Interviewer: The target is a bacterial SseB protein N-terminal domain-containing protein: MAAFIKQANTYFVALYPQSGGSGRINFYCADDYRLYVIFTEDAASSTNTFNAGTKTGVAYADIVHFPYYIDLARNEKPVNVTFNPDATPPRFVIHSNEPIGEGEM

The starting antibody Fv, numbered sequentially along each chain, is: VH: QVHLEESGGGLVKPGGSLRLSCVASGFTFSEDDMSWIRQAPGKGLEWLSYILPFGISSSNADSMKGRFTISRDNARSSLYLQVHSLRVEDTAVYYCARMPMDFPNNTDFFDHWGQGTLVTVSS VL: QSALTQPPSASGTPGQRVTISCSGSSSNFGDQYVHWYQQLPGTAPKLLIYSSNKRPSGVPDRFSGSRSGTSASLAISGLRSEDEADYYCAADADEDEPYVFGTGTKVTVL

The two are predicted to dock like this:
Amino acid sequence: MAAFIKQANTYFVALYPQSGGSGRINFYCADDYRLYVIFTEDAASSTNTFNAGTKTGVAYADIVHFPYYIDLARNEKPVNVTFNPDATPPRFVIHSNEPIGEGEM
Amino acid sequence: QVHLEESGGGLVKPGGSLRLSCVASGFTFSEDDMSWIRQAPGKGLEWLSYILPFGISSSNADSMKGRFTISRDNARSSLYLQVHSLRVEDTAVYYCARMPMDFPNNTDFFDHWGQGTLVTVSS
Amino acid sequence: QSALTQPPSASGTPGQRVTISCSGSSSNFGDQYVHWYQQLPGTAPKLLIYSSNKRPSGVPDRFSGSRSGTSASLAISGLRSEDEADYYCAADADEDEPYVFGTGTKVTVL
Repeated sequence: MAAFIKQANTYFVALYPQSGGSGRINFYCADDYRLYVIFTEDAASSTNTFNAGTKTGVAYADIVHFPYYIDLARNEKPVNVTFNPDATPPRFVIHSNEPIGEGEM
Repeated sequence: QVHLEESGGGLVKPGGSLRLSCVASGFTFSEDDMSWIRQAPGKGLEWLSYILPFGISSSNADSMKGRFTISRDNARSSLYLQVHSLRVEDTAVYYCARMPMDFPNNTDFFDHWGQGTLVTVSS
Repeated sequence: QSALTQPPSASGTPGQRVTISCSGSSSNFGDQYVHWYQQLPGTAPKLLIYSSNKRPSGVPDRFSGSRSGTSASLAISGLRSEDEADYYCAADADEDEPYVFGTGTKVTVL
């Protein structure tokens, strides 16, 4: 499996209210790639995966970090998704294209 | 309570076109991947295409490129397959199916199917 | 990856156990999850097993799925006449074909 970088074109956000809470952000990227970020209270017990057939990644994050992901998705244009299958564990990175300059934040 | 109902099949001559429809109920249609699968008479199942949630399209299987276009209308809870340049070998029952994911295992499956609509391509 | 390979037929008498194999030609098939569909005569397919060994609500526990090395299996224990149907395995394929079905197995109850 080769590493890749894809620009996210849009995203979908779901929050599931209940004790502790959970959520999901779907990043829909170029070339029909997508990343589902599953937000739970026990993200560390899960592993990241990529399905080459559907071009779909699944990553897990702690629900307490949900606002940081939302802040990035709402404020950075464009947002990119990078996958490194050779990392241990396999790693997704959701990131901006350029370093944030002094006058921008 | 999930229900899928296909329509739009029928008899058509080679080179003709049809628009197949699938009306969904009992779930939040806009949030799920949807797919078309066909089965020629006496043959096995053949996956044709899927469409991402919220109107983002995916391509057809390589064998179907250029002739079949998948689309959805989330306001009407409807999935479509526009089929062009039909050939005799496209004669099949066409099924729509909901395509959920088992997230921990990152694998997709078809948990609910319609009853199918028959397309017959004959001169 | 081409269609997944299944035996074309299998048979048993009522009460027996029948198993159906499913294998793929892709080198990574052994790491893939396999799904199983039942198609009764004249009807649409129905999900029977997903993610290799999980049963959806409403499917009797006499249907079970497993993986072993490079192969997947569906088992029907306590075979009944209503189990006479075609059975298809399926898997997520490679990047060119996101989904592929098996060739199908016709189960006959003797």

Designer: All structures and outcomes here are computed, not measured.

Interviewer: The first candidate is heavy-chain P53T/F103N. P53 grazes target Y28, R34 and Y36; F103 rests against target R24, Y36, I38 and V58. Would this hurt the binder's grip?

Designer: Yes, predicted binding weakens sharply, with no reliable pose. Losing the large aromatic ring probably contributes.

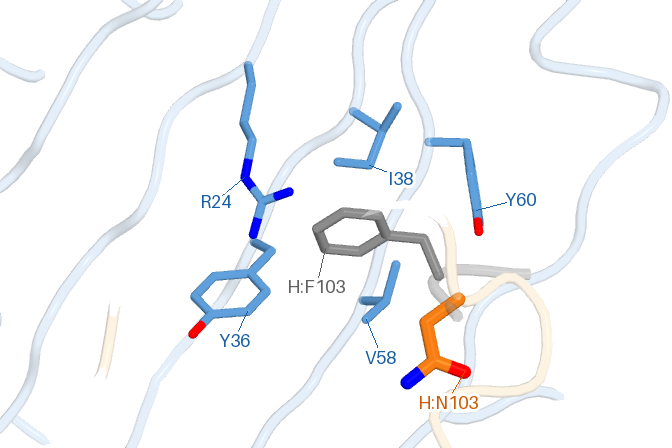
Heavy-chain F103N, with the old side chain gray, the new orange, and target R24, Y36, I38 and V58 blue. These views use one predicted model apiece and draw its polar contacts as dashes; the discussion ignores those that don't recur across predictions.

Interviewer: Heavy-chain Y50 hydrogen-bonds to target T54's backbone, heavy-chain N106 to target T49, N51 and T56, and light-chain D92 to target N51. Is heavy-chain Y50F/N106R with light-chain D92E an improvement?

Designer: No, a large predicted step backward, without a convincing pose. Phenylalanine lacks the bonding hydroxyl, and arginine may be too long for asparagine's site.

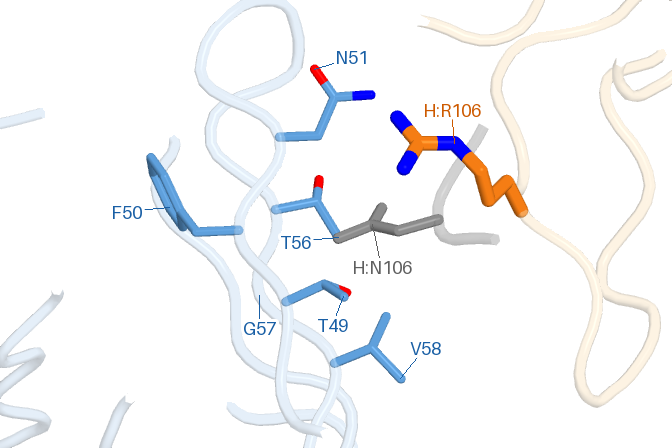
Heavy-chain N106R, overlaid on the earlier pose, near target T49, N51 and T56.

Interviewer: Heavy-chain S57 and P104 skim target D32 and Y60, respectively. Is binding better or worse after S57T/P104L?

Designer: Neither, it is predicted to be similar, so the starting design stays. Both contacts remain faint, and leucine only brushes target T49, apparently adding little.

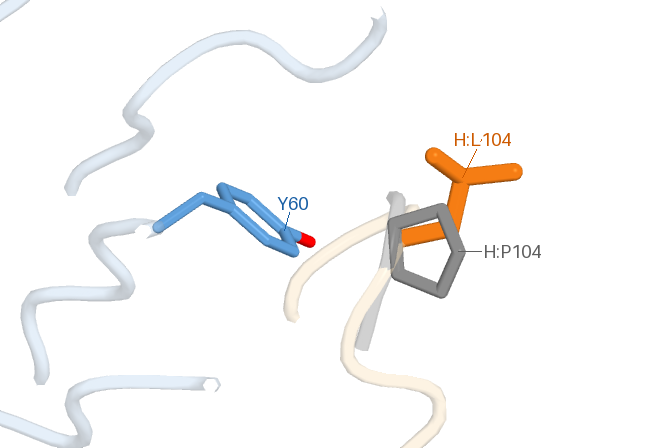
Heavy-chain P104L beside target Y60.

Interviewer: Rate heavy-chain P53R/T107A: helps, hurts, or neutral? P53 lies by target Y28, R34 and Y36, and T107 grazes target N51.

Designer: It hurts badly in the prediction, leaving no dependable pose. Arginine might crowd the site and repel target R34.

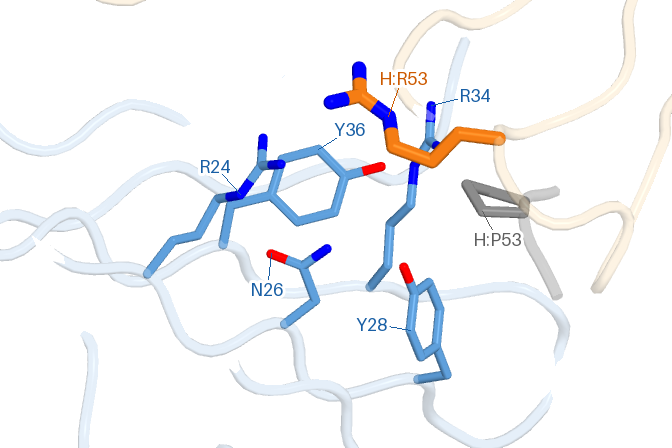
Heavy-chain P53R near target Y28, R34 and Y36.

Interviewer: Heavy-chain D33 forms a salt bridge with target R34, and light-chain P98 sits against target G53. Would D33A/P98V loosen the grip?

Designer: Yes, modelled binding is far weaker and the pose uncertain. Alanine cannot pair with arginine's charge, a plausible cause, though the proline may also matter.

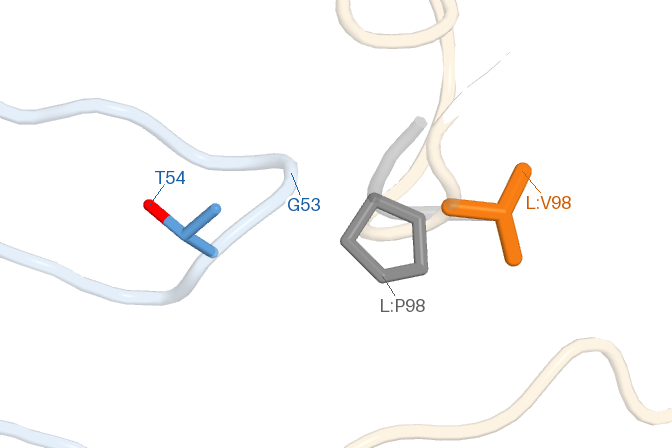
Light-chain P98V, overlaid on the earlier pose, beside target G53 and T54.

Interviewer: Is heavy-chain D33W/F54R/I56K an improvement? It replaces that bridging aspartate, plus F54 against target F12 and Y28, and I56 against target T10 and Y28.

Designer: No, a major predicted setback, with no trustworthy pose. It removes the acid and puts positive charges by an aromatic patch, both probably costly.

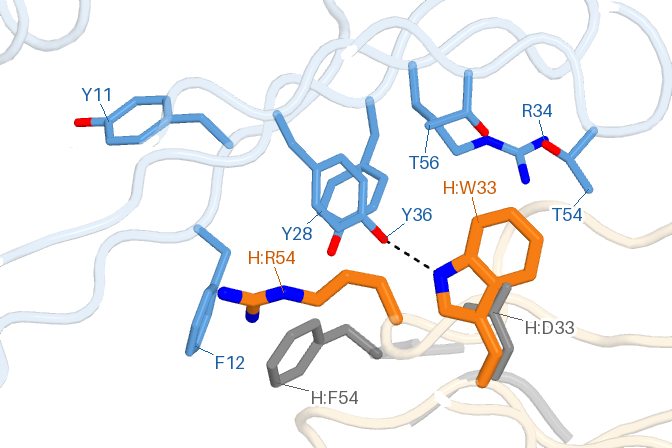
Heavy-chain D33W/F54R near target F12, Y28 and R34.

Interviewer: Heavy-chain L52 leans on target R34, and light-chain A93 skims target G53. Better or worse after L52Q/A93G?

Designer: Better, by prediction, and both edits carry forward. Q52 keeps the contact and hydrogen-bonds to target D32's backbone, which leucine's side chain cannot do. That may outweigh heavy-chain M101 leaving target T56. G93 still makes only a glancing contact.

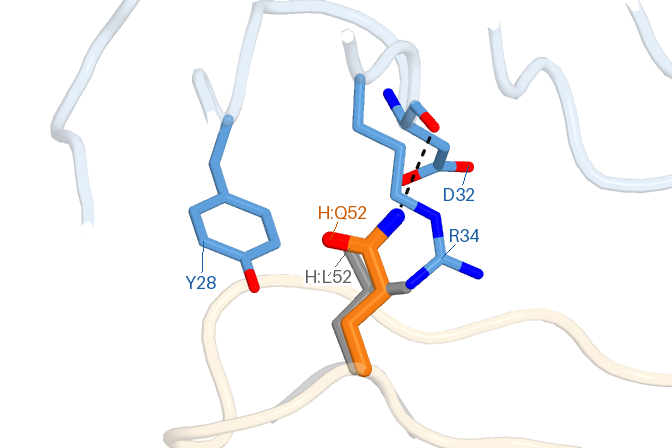
Heavy-chain L52Q near target Y28, D32 and R34.

Interviewer: How do you rate heavy-chain P104V/N106S? P104 brushes target T49 and Y60, while N106 bonds to target T49, N51 and T56.

Designer: It is expected to hurt greatly, and no clear pose emerges. Serine is probably too short to reproduce asparagine's hydrogen bonds.

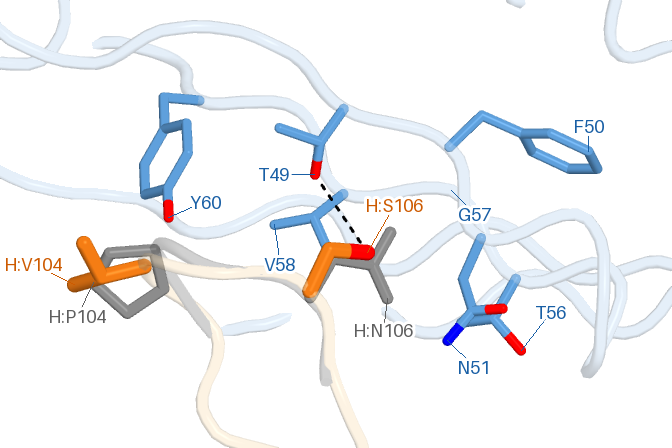
Heavy-chain P104V/N106S near target T49, N51, T56 and Y60.

Interviewer: Would heavy-chain F54L/I56V/F103Y weaken binding? F54 and I56 cover target T10, F12 and Y28, and F103 meets target R24, Y36 and I38.

Designer: No, predicted binding holds steady, and the edits are not kept. Y103 retains its packing and adds hydrogen bonds to target R24 and, through its own backbone, target Y60. The smaller L54 and V56 largely lose contact, so gains and losses may cancel.

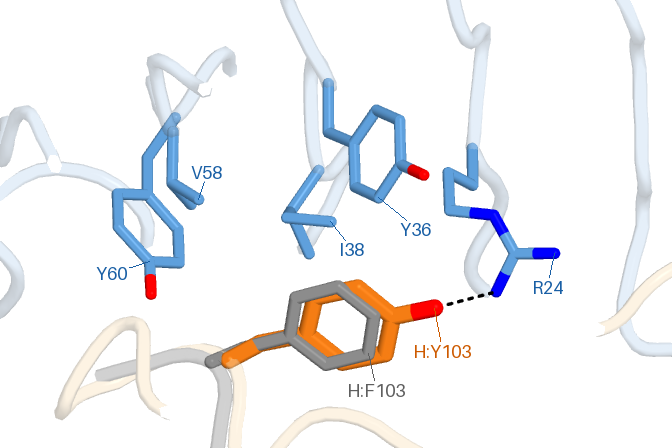
Heavy-chain F103Y near target R24, Y36, I38 and Y60.

Interviewer: Heavy-chain D108 hardly reaches target T54, and light-chain D92 now only grazes target N51. Does D108F/D92N improve on the best design so far?

Designer: Yes, a predicted improvement, and both edits stay. F108 lies against target R34, T54 and T56, plausibly filling space that aspartate leaves open, while N92 hydrogen-bonds to target N51. Heavy-chain M101 gains contact with target T56 and V58, and light-chain G93 bonds backbone to backbone with target G53. Either edit could be responsible.

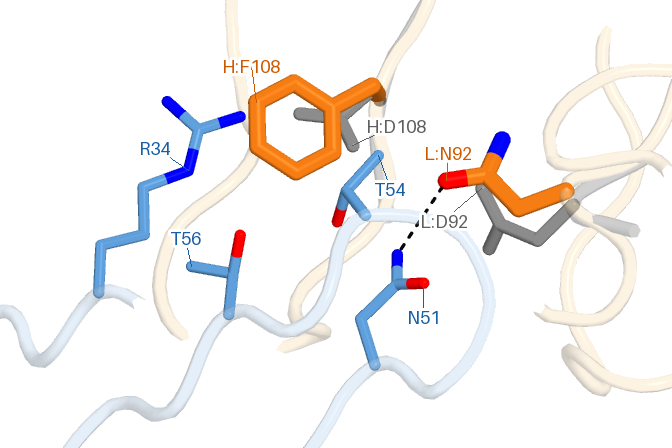
Heavy-chain D108F and light-chain D92N near target R34, N51, T54 and T56.

Interviewer: Better or worse after heavy-chain P104S with light-chain P56A/Y99F? P104 skims target T49 and Y60; the other two make no lasting target contact.

Designer: Better in the model, so all three carry forward. F99 settles against target T54, S104 brushes target Y60, and A56 still lacks contact. Heavy-chain F103 gains a backbone hydrogen bond to target Y60, perhaps because replacing the rigid neighboring proline lets the loop adjust.

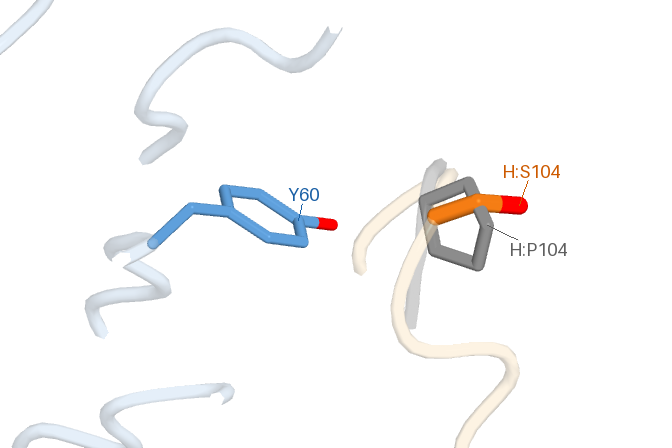
Heavy-chain P104S beside target Y60.

Interviewer: Rate heavy-chain S57G/M101L. S57 now hydrogen-bonds to target D32, and M101 touches target Y36 and T56.

Designer: Neutral, by prediction, and not adopted. Glycine loses the bond and leucine keeps only target Y36, suggesting the lost contacts are dispensable.

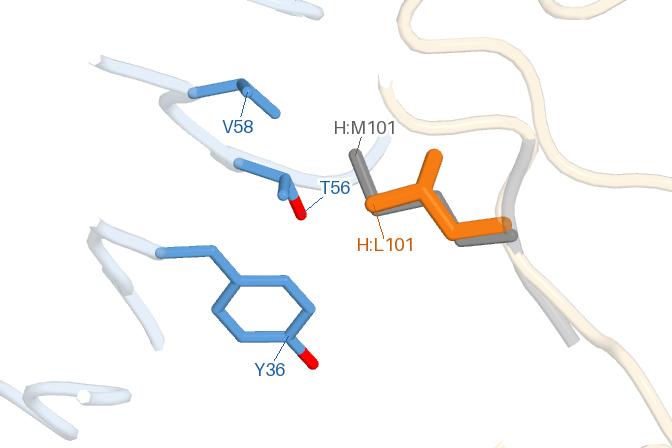
Heavy-chain M101L near target Y36, T56 and V58.

Interviewer: Would heavy-chain I56M/T107G hurt the grip? I56 rests on target T10 and Y28, and T107 grazes target N51.

Designer: Yes, predicted binding weakens. Methionine keeps both contacts, but glycine has none, heavy-chain F54 leaves target Y28, and light-chain F99 leaves target T54. These more flexible replacements may unsettle the surrounding packing.

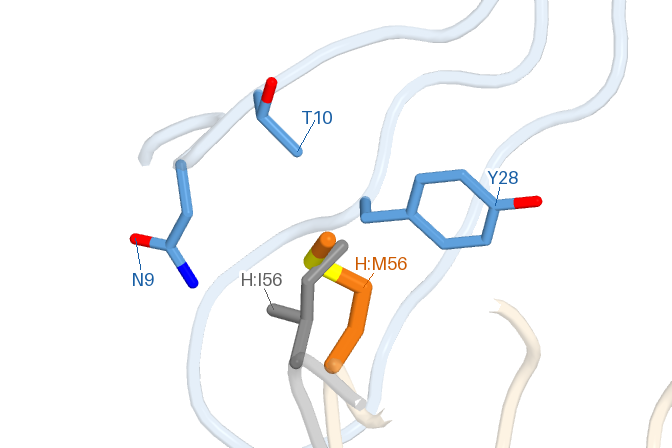
Heavy-chain I56M near target N9, T10 and Y28.

Interviewer: Is heavy-chain N106D with light-chain E95D an improvement? N106 bonds to target T49, N51 and T56, and E95 lies against target K55.

Designer: No, a large predicted step backward. D106 keeps most contacts but trades the bond to target T56's backbone for one to N51's, and the shorter D95 leaves target K55. Burying a charge in place of a hydrogen-bond donor may be costly; the contacts alone hardly explain so large a drop.

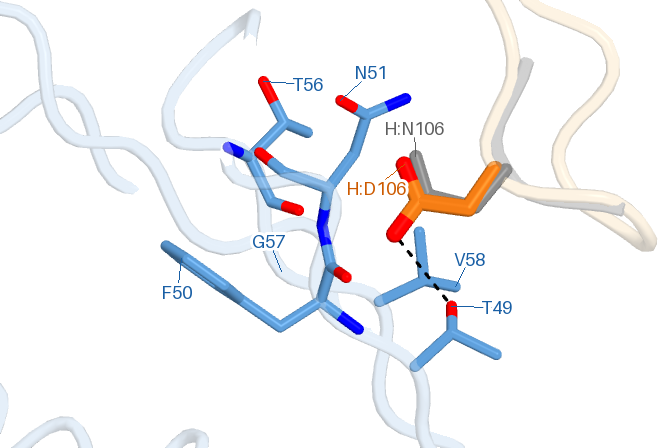
Heavy-chain N106D near target T49, N51, T56 and V58.

Interviewer: Heavy-chain I56 sits against target T10 and Y28, and heavy-chain S58 lightly touches target D32. Would binding be better or worse after I56Y/S58N?

Designer: Neither, predicted binding is similar, and the edits are not kept. Tyrosine trades target Y28 for N9 while holding T10, N58 makes no stable contact, and heavy-chain S57 loses its packing against target D32. This region seems fairly tolerant.

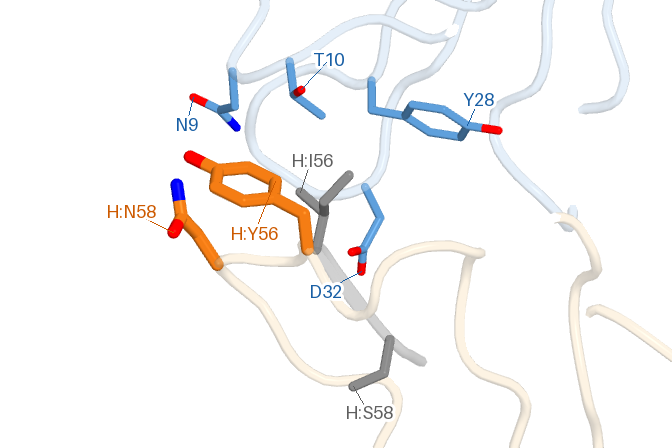
Heavy-chain I56Y/S58N near target N9, T10, Y28 and D32.

Interviewer: Rate heavy-chain D33R/S57R/F103L. D33 pairs with target R34, S57 bonds to target D32, and F103 covers target R24, Y36 and I38.

Designer: It hurts predicted binding severely. R33 bonds to target Y36, R57 moves to target Y28, and L103 holds only target I38. Losing both the salt bridge and the ring probably outweighs the new contacts.

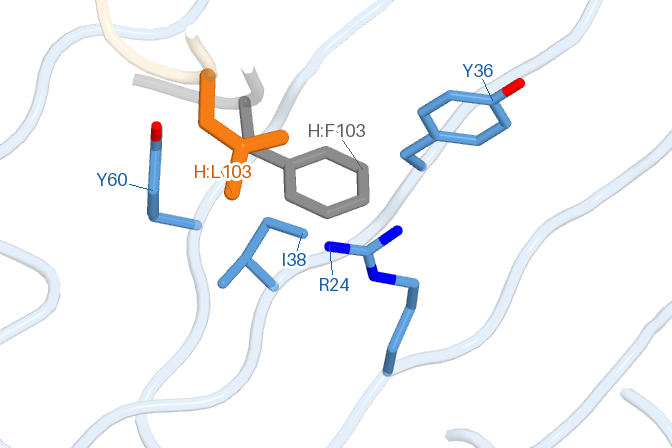
Heavy-chain F103L near target R24, Y36, I38 and Y60.

Interviewer: Would heavy-chain Y50W/N106Y with light-chain N92Q weaken binding? Y50 touches target T54, N106 bonds to target T49, N51 and T56, and N92 bonds to target N51.

Designer: Yes, greatly, in the model. W50 adds contact with target R34, Y106 shifts to target V58 and Y60, and Q92 to target T54. The bulkier residues apparently break the hydrogen-bond network around target N51.

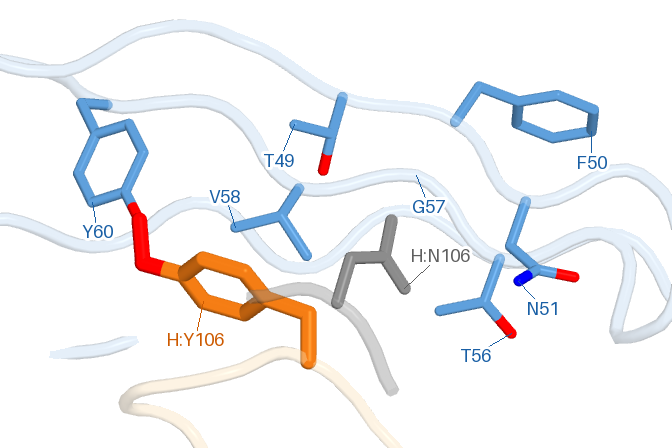
Heavy-chain N106Y near target T49, N51, V58 and Y60.

Interviewer: Which design is best overall?

Designer: The one with heavy-chain L52Q/P104S/D108F and light-chain P56A/D92N/A93G/Y99F, predicted to be far better than the start: VH: QVHLEESGGGLVKPGGSLRLSCVASGFTFSEDDMSWIRQAPGKGLEWLSYIQPFGISSSNADSMKGRFTISRDNARSSLYLQVHSLRVEDTAVYYCARMPMDFSNNTFFFDHWGQGTLVTVSS VL: QSALTQPPSASGTPGQRVTISCSGSSSNFGDQYVHWYQQLPGTAPKLLIYSSNKRASGVPDRFSGSRSGTSASLAISGLRSEDEADYYCAANGDEDEPFVFGTGTKVTVL

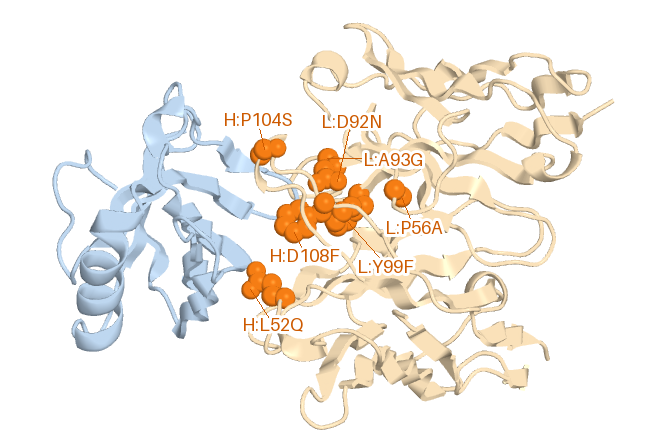
The final complex, target pale blue and binder pale orange, with changed side chains as orange spheres.

Interviewer: What does this target want from a binder?

Designer: The predictions favor three heavy-chain anchors: an acid at 33 facing target R34, an aromatic ring at 103 over target R24, Y36 and I38, and asparagine at 106 bonding to target T49, N51 and T56. Though no edit is isolated, they also favor amides at heavy-chain 52 and light-chain 92, and phenylalanines at heavy-chain 108 and light-chain 99 around target T54. They argue against positive charges at heavy-chain 33, 53, 54 and 56, a smaller side chain at 103, or replacing N106.